Editing a helical minibinder against a GAK system XXXCH domain-containing protein

The target is a GAK system XXXCH domain-containing protein from Desulfovibrionales, possibly just one domain of it: MEFKTTKRDLEAVFTQIQSQVEEANLPDEETVNRFARLARKMHQLADETWMDEAEDFSHLAGQLLLAVKKSDVEATVMLVESLDDAQSFCHRTFRD

The starting design is an 84-residue minibinder: SREALARARAFLAEQREAVEELERRAGDDEPLRLLIEEFKAKLEEFEAAPERVTSRDKLAQLILLDVLKRRLGRSEARRRRAAQ

Predicted complex (target, then binder):
Amino acid sequence: MEFKTTKRDLEAVFTQIQSQVEEANLPDEETVNRFARLARKMHQLADETWMDEAEDFSHLAGQLLLAVKKSDVEATVMLVESLDDAQSFCHRTFRD
Amino acid sequence: SREALARARAFLAEQREAVEELERRAGDDEPLRLLIEEFKAKLEEFEAAPERVTSRDKLAQLILLDVLKRRLGRSEARRRRAAQ
Repeated sequence: MEFKTTKRDLEAVFTQIQSQVEEANLPDEETVNRFARLARKMHQLADETWMDEAEDFSHLAGQLLLAVKKSDVEATVMLVESLDDAQSFCHRTFRD
Repeated sequence: SREALARARAFLAEQREAVEELERRAGDDEPLRLLIEEFKAKLEEFEAAPERVTSRDKLAQLILLDVLKRRLGRSEARRRRAAQ
């Protein structure tokens, strides 16, 4: 229940961030802050099967927030690309 | 330029030193060792053609190295707990 809701919210917020980066190169800080909190929650909910992947994702989300706070566009774009590559753990969770 | 090439080579040398340290510390953590080997393979490609290394390549390598460092930290913590 909590896991499925968190996963859906995480995916929706990440999609919003990707859209904002395409349009403006720097996403809204509040949106990224919410994303980072959801990623941390997913890490807390992870079992041993994806604990390392969930931690990596949560770490990168935190780094994205820091890059946005510094208005570091290059880092922001690269971090969104890294998170996109890593989001496979979100897709795999529907198979649990 | 020659300056850019020198900076790329210095960057790659730092990357090499860092990943070799990670490799020494990885122990028998097979998933981590495989990720380190993938990183080393990419690093070798850059070392073979440092004039082609871009600022995006450098940033991507720094992000990946940071992820590996964090995985190593968790690997070491798991080994310490298992030894108790």

The site lies on target helices and has two chemically different parts. One is acidic, with Asp52, Glu55 and Asp56 next to His59. The other is a mostly nonpolar patch of Leu60, Ala75, Met78 and Leu79, bordered by Glu74 and Glu81. The binder lays its third helix across both.

All structures and binding effects here are predicted by computer, and none has been measured. Each round is compared with the template, meaning the best design so far, which stays in place unless an edit improves on it.

Round 1 is Arg71Gly, and predicted affinity decreases sharply. Binder Arg71, on helix 3, forms a salt bridge with target Asp56, whereas the glycine variant has no reliable placement on the target. Glycine removes the positive charge and also makes a helix more flexible, so both effects may contribute.

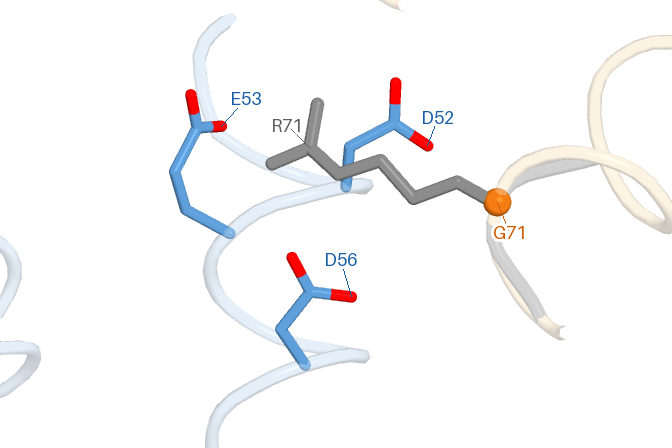
Arg71Gly laid onto the template's pose, with the old side chain in gray, the new residue in orange and target Asp52, Glu53 and Asp56 in blue. These views use one predicted model apiece and draw its polar contacts as dashes; the text counts only contacts that most of the models share.

In round 2, Arg70Trp brings a large decrease in predicted affinity. Binder Arg70 pairs with target Glu55, and it both hydrogen-bonds to and lies against target His59. With tryptophan, the binding mode becomes uncertain. An indole could in principle stack on histidine, but it is bulky and uncharged, and probably cannot stand in for arginine beside the glutamate.

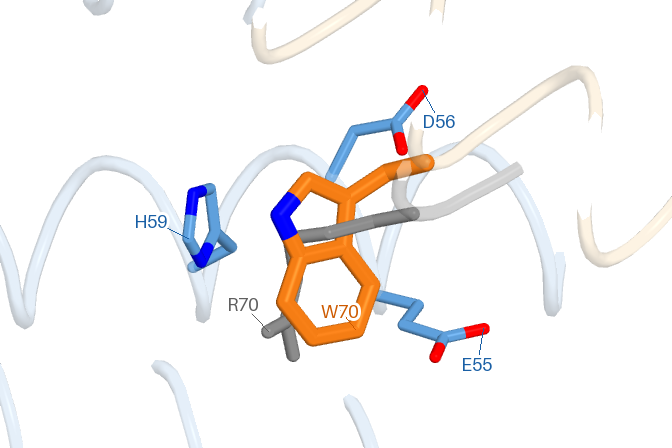
Arg70Trp with target Glu55, Asp56 and His59.

Round 3 tries Arg74Pro, and predicted affinity falls steeply. Binder Arg74 reaches into the acidic cluster, bridging to target Asp52, Glu55 and Asp56 while resting against Glu55. No convincing complex emerges for the variant. Proline offers no charge and lacks the backbone NH that a helix uses for hydrogen bonding, so it likely harms both the contacts and their support.

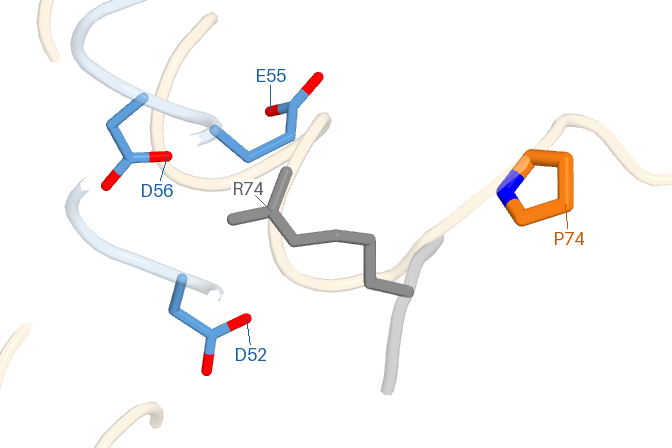
Arg74Pro superimposed on the template's pose, with target Asp52, Glu55 and Asp56.

With Asp66Pro in round 4, predicted affinity decreases greatly. Binder Asp66 hydrogen-bonds to target His59 from the middle of the contacting stretch of helix 3, and the proline variant cannot be placed with confidence. A kink here could misalign the residues on either side, though this edit cannot separate backbone damage from loss of the aspartate.

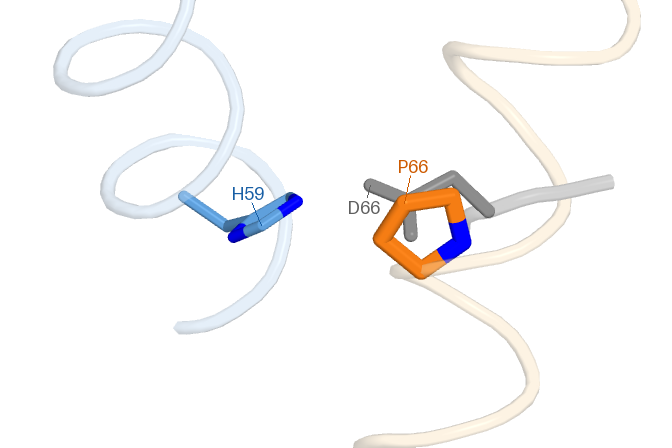
Asp66Pro beside target His59.

Round 5, Ser75Glu, lowers predicted affinity by a wide margin. Binder Ser75 is on helix 3 but makes no consistent contact with the target, so lost contacts do not explain why the variant lacks a dependable bound position. One possibility is that a negative charge among the binder's arginines weakens their attraction to the acidic cluster.

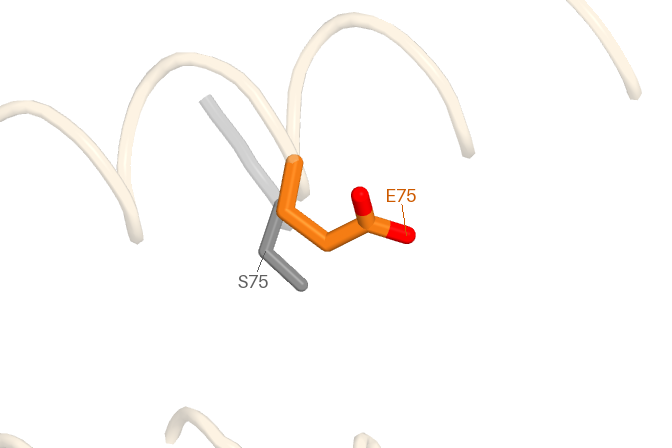
Ser75Glu, with no target residue near enough to draw.

Round 6 makes the edit Val67His, and predicted affinity drops heavily. Binder Val67 sits against target Asp56 and Leu60, where the acidic and nonpolar parts meet. The histidine variant finds no clear way to sit on the target. A larger, more polar ring is probably a poor match for a space that takes a compact hydrocarbon side chain.

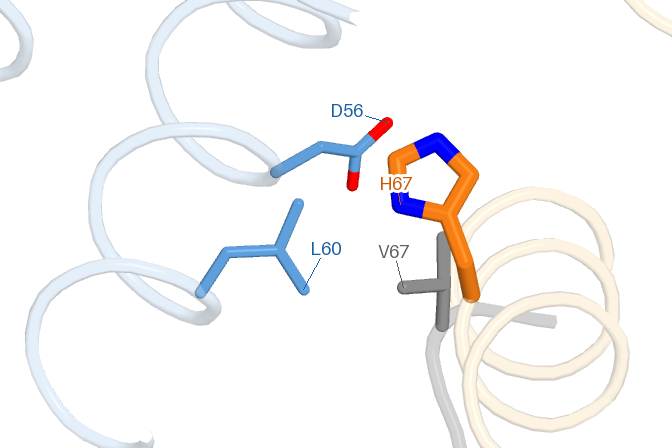
Val67His with target Asp56 and Leu60.

Ala60Val, in round 7, gives a large decrease in predicted affinity. Binder Ala60 only grazes target Met78, yet with valine the whole arrangement of the complex is in doubt. The light contact does not account for so large an effect. Valine's branched side chain may crowd the interface, and it also suits a helix less well than alanine.

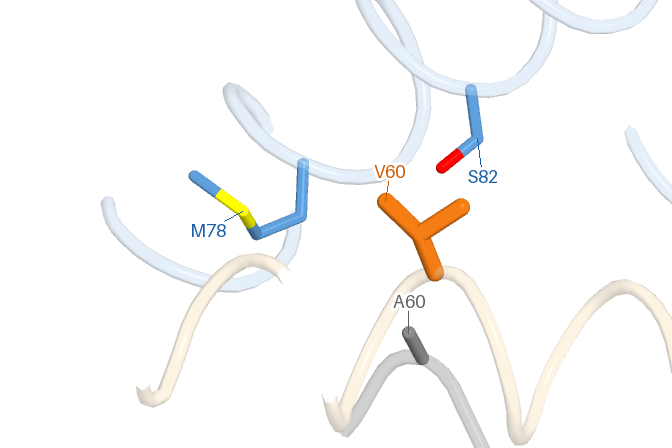
Ala60Val near target Met78 and Ser82.

Round 8 is Leu35Lys, and predicted affinity increases. The position is on binder helix 2, and neither leucine nor lysine keeps up any contact with the target, so the interface offers no direct explanation. Lysine might suit the local environment better, or its charge might help at a distance against an acidic target. Leu35Lys becomes part of the template.

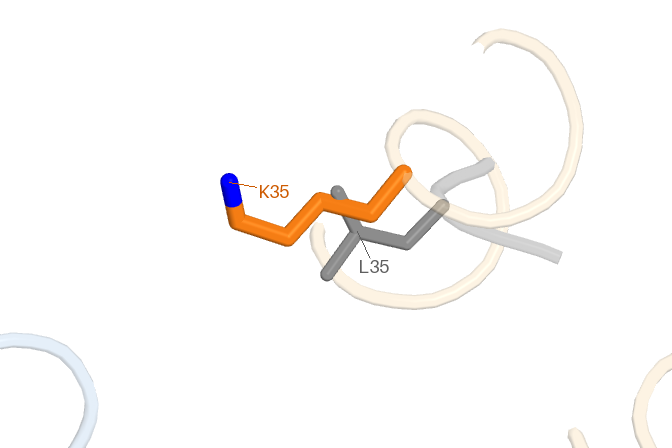
Leu35Lys, with no target residue within drawing distance.

In round 9, Arg74Glu decreases predicted affinity severely. The binder arginine's salt bridges to target Asp52, Glu55 and Asp56 are impossible for glutamate, and no trustworthy complex is obtained. Unlike proline, glutamate is comfortable in a helix, so this result points to the side chain itself, with repulsion probably replacing attraction.

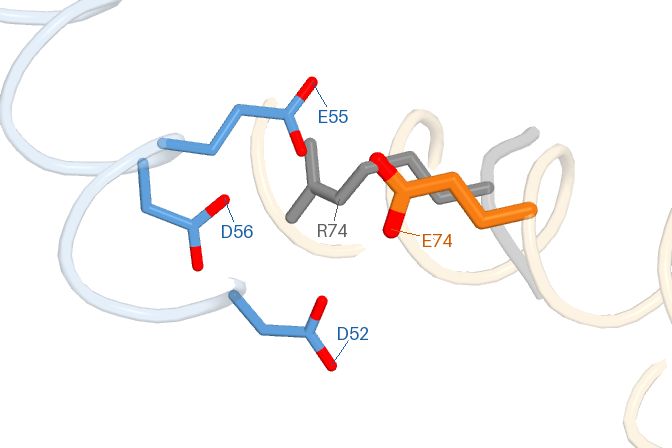
Arg74Glu with target Asp52, Glu55 and Asp56.

Round 10 tries Asp66Asn, and predicted affinity is far lower. The template has a hydrogen bond from binder Asp66 to target His59, while the variant's position on the target is unresolved. Asparagine is nearly the same size and can still hydrogen-bond, which suggests that the carboxylate matters, perhaps as a stronger acceptor for the histidine.

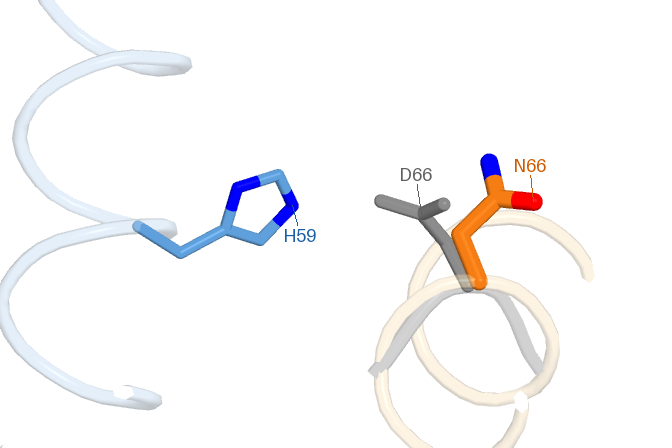
Asp66Asn overlaid on the template's pose, next to target His59.

With Arg56Ile in round 11, predicted affinity decreases. Binder Arg56 lies against target Glu74 and Met78 and forms a salt bridge with Glu81. Isoleucine keeps the packing but gives up the bridge. Elsewhere, binder Ala60 settles onto target Met78, while binder Leu59 loses target Glu74 and binder Val67 loses target Leu60. Nonpolar bulk apparently does only part of the arginine's job.

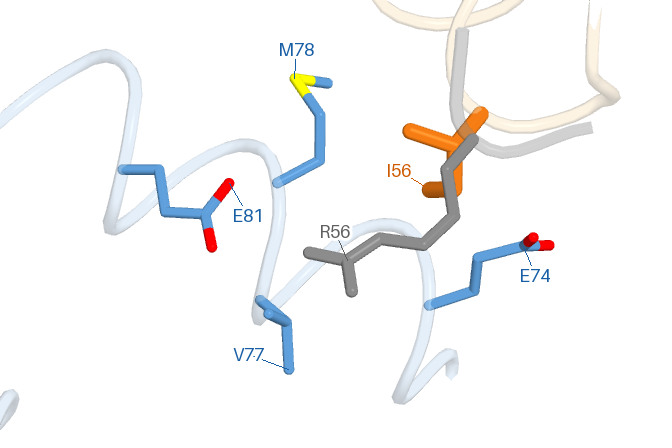
Arg56Ile with target Glu74, Val77, Met78 and Glu81.

Round 12, Leu64Gln, raises predicted affinity. Binder Leu64, on helix 3, has no lasting contact with the target, and glutamine just brushes target Ser82. So faint a contact is a thin explanation, but a polar amide may be more at home than leucine at a partly solvated edge of the interface. The template now carries Leu35Lys/Leu64Gln.

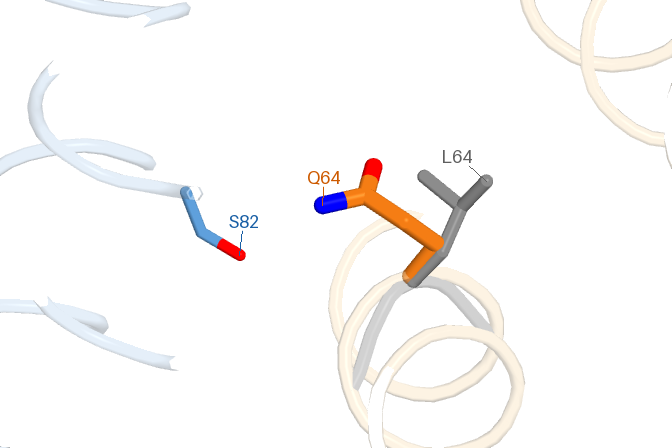
Leu64Gln beside target Ser82.

Round 13 is Arg71Met, with a steep decrease in predicted affinity. In the current template, binder Arg71 bridges to target Glu53 and Asp56 and also leans on Asp56. The methionine variant yields no well-defined complex. Methionine is long and favors helices, so taken with the glycine result, the missing charged group is the likeliest common cause.

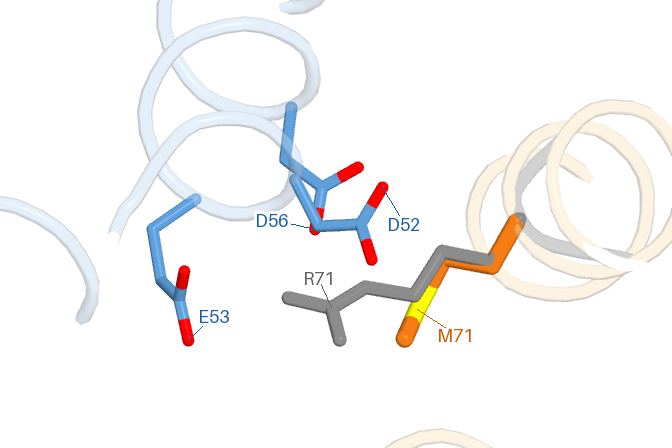
Arg71Met laid onto the template's pose, with target Asp52, Glu53 and Asp56.

Arg70Asn follows in round 14, and predicted affinity decreases strongly. The binder's new asparagine still hydrogen-bonds to target Glu55, but the salt bridge is gone, along with the hydrogen bond and packing against target His59. A short, neutral side chain seems unable to serve both partners as arginine does.

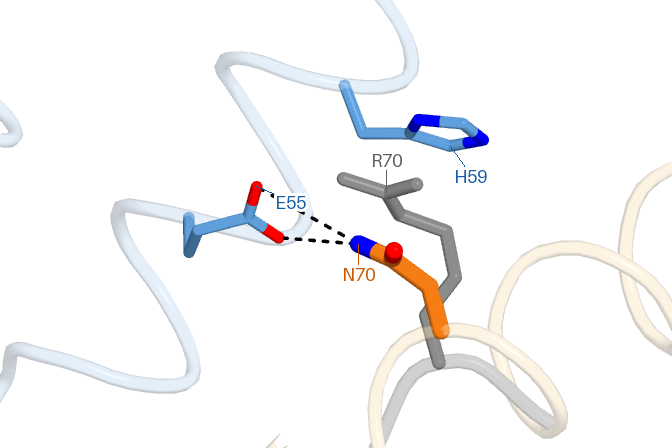
Arg70Asn with target Glu55 and His59.

In round 15, Arg78Asp sends predicted affinity far down. Binder Arg78, toward the end of helix 3, forms a salt bridge with target Asp52, and with aspartate there is no credible bound arrangement. The edit swaps a complementary charge for a like one, which is probably costly even at the edge of the site.

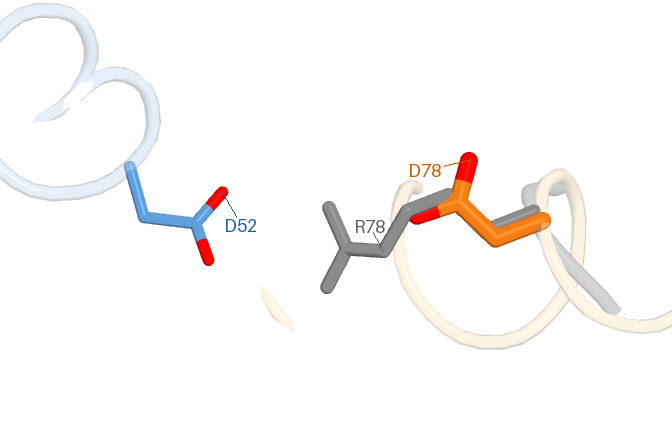
Arg78Asp near target Asp52.

Round 16 makes the edit Leu59Ile, and predicted affinity increases. Binder Leu59 touches target Glu74, Ala75 and Met78. Isoleucine keeps Glu74 and Met78 and lets go of Ala75, while binder Arg56 gains packing against target Val77. Moving the branch closer to the backbone preserves size and hydrophobicity, and may let this end of the helix seat better. The template becomes Leu35Lys/Leu59Ile/Leu64Gln.

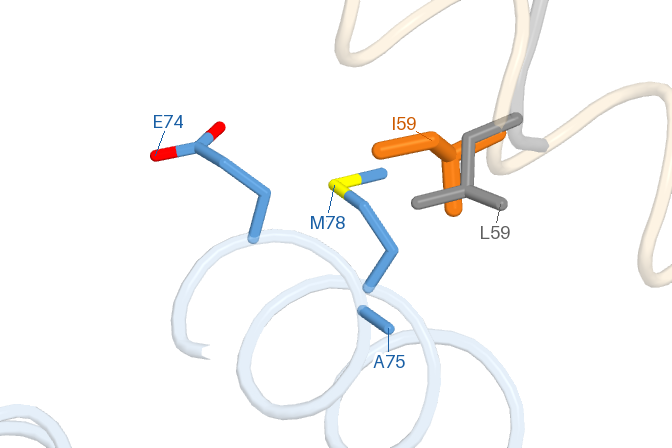
Leu59Ile with target Glu74, Ala75 and Met78.

Round 17 tries Arg70Gly, and the decrease in predicted affinity is large. Glycine retains none of the arginine's contacts with target Glu55 and His59. Binder Asp66 now rests against His59, evidently without making up the loss, and binder Arg56 slips off target Val77. With bulky, polar and minimal replacements all faring badly, position 70 appears to need arginine's combination of reach and charge.

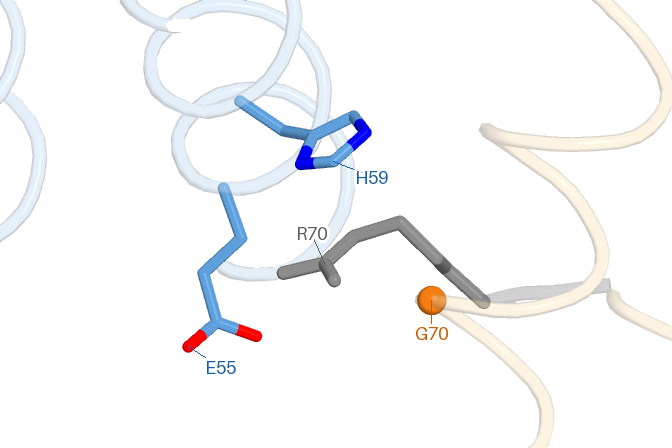
Arg70Gly with target Glu55 and His59.

With Asp66His in round 18, predicted affinity falls sharply. Binder Asp66 hydrogen-bonds to target His59 in the template, but the histidine variant has no secure placement. As with proline and asparagine, the negative charge is lost, which supports the idea that a small carboxylate is the preferred partner here. The ring's bulk may add to the cost.

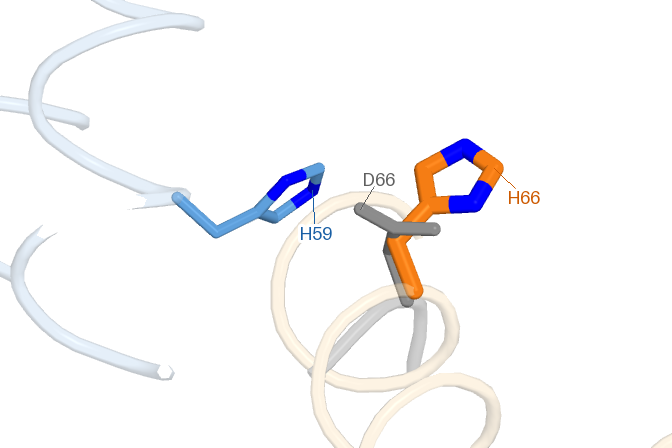
Asp66His next to target His59.

The best design of the series is Leu35Lys/Leu59Ile/Leu64Gln, with a confidently modelled interface and a predicted affinity far above that of the start: SREALARARAFLAEQREAVEELERRAGDDEPLRLKIEEFKAKLEEFEAAPERVTSRDKIAQLIQLDVLKRRLGRSEARRRRAAQ

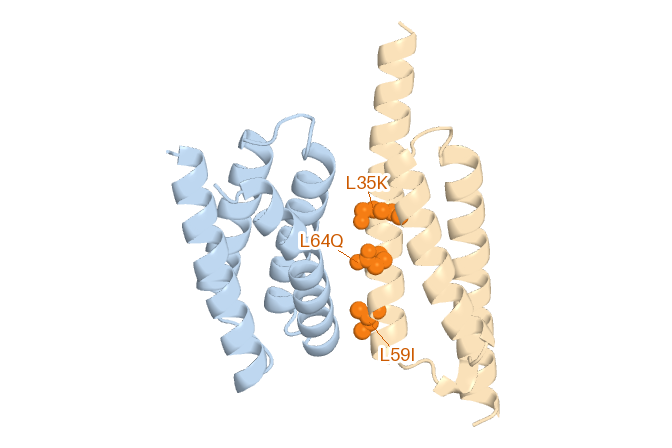
The whole final complex, with the target in pale blue, the binder in pale orange and the side chains that differ from the start as orange spheres.

Against this target, the predictions favor a helix that is positively charged where it meets the acidic cluster and hydrophobic where it crosses the nonpolar patch. On the charged side, they favor arginine at binder positions 70, 71, 74 and 78. Arg70 engages target Glu55 and His59, Arg71 pairs with target Glu53 and Asp56, Arg74 spans target Asp52, Glu55 and Asp56, and Arg78 reaches target Asp52. Binder position 66 is the exception, where aspartate is preferred opposite target His59 and even asparagine is a poor substitute.

On the nonpolar side, the favored design has binder Ile59 on target Glu74 and Met78, binder Ile63 on target Met78 and Leu79, and a compact binder Val67 on target Asp56 and Leu60. Ile63 is never varied, so its role is inferred from contacts alone. Binder Arg56 covers target Glu74, Val77 and Met78 and, in the final design, forms its salt bridge with Glu74. Away from the main contacts, the predictions prefer a small alanine at binder position 60, glutamine at 64 and lysine at 35. They disfavor proline or glycine in place of the contacting residues, added bulk at 60 or 67, neutral replacements for the interface arginines or Asp66, and new negative charge at binder positions 74, 75 or 78.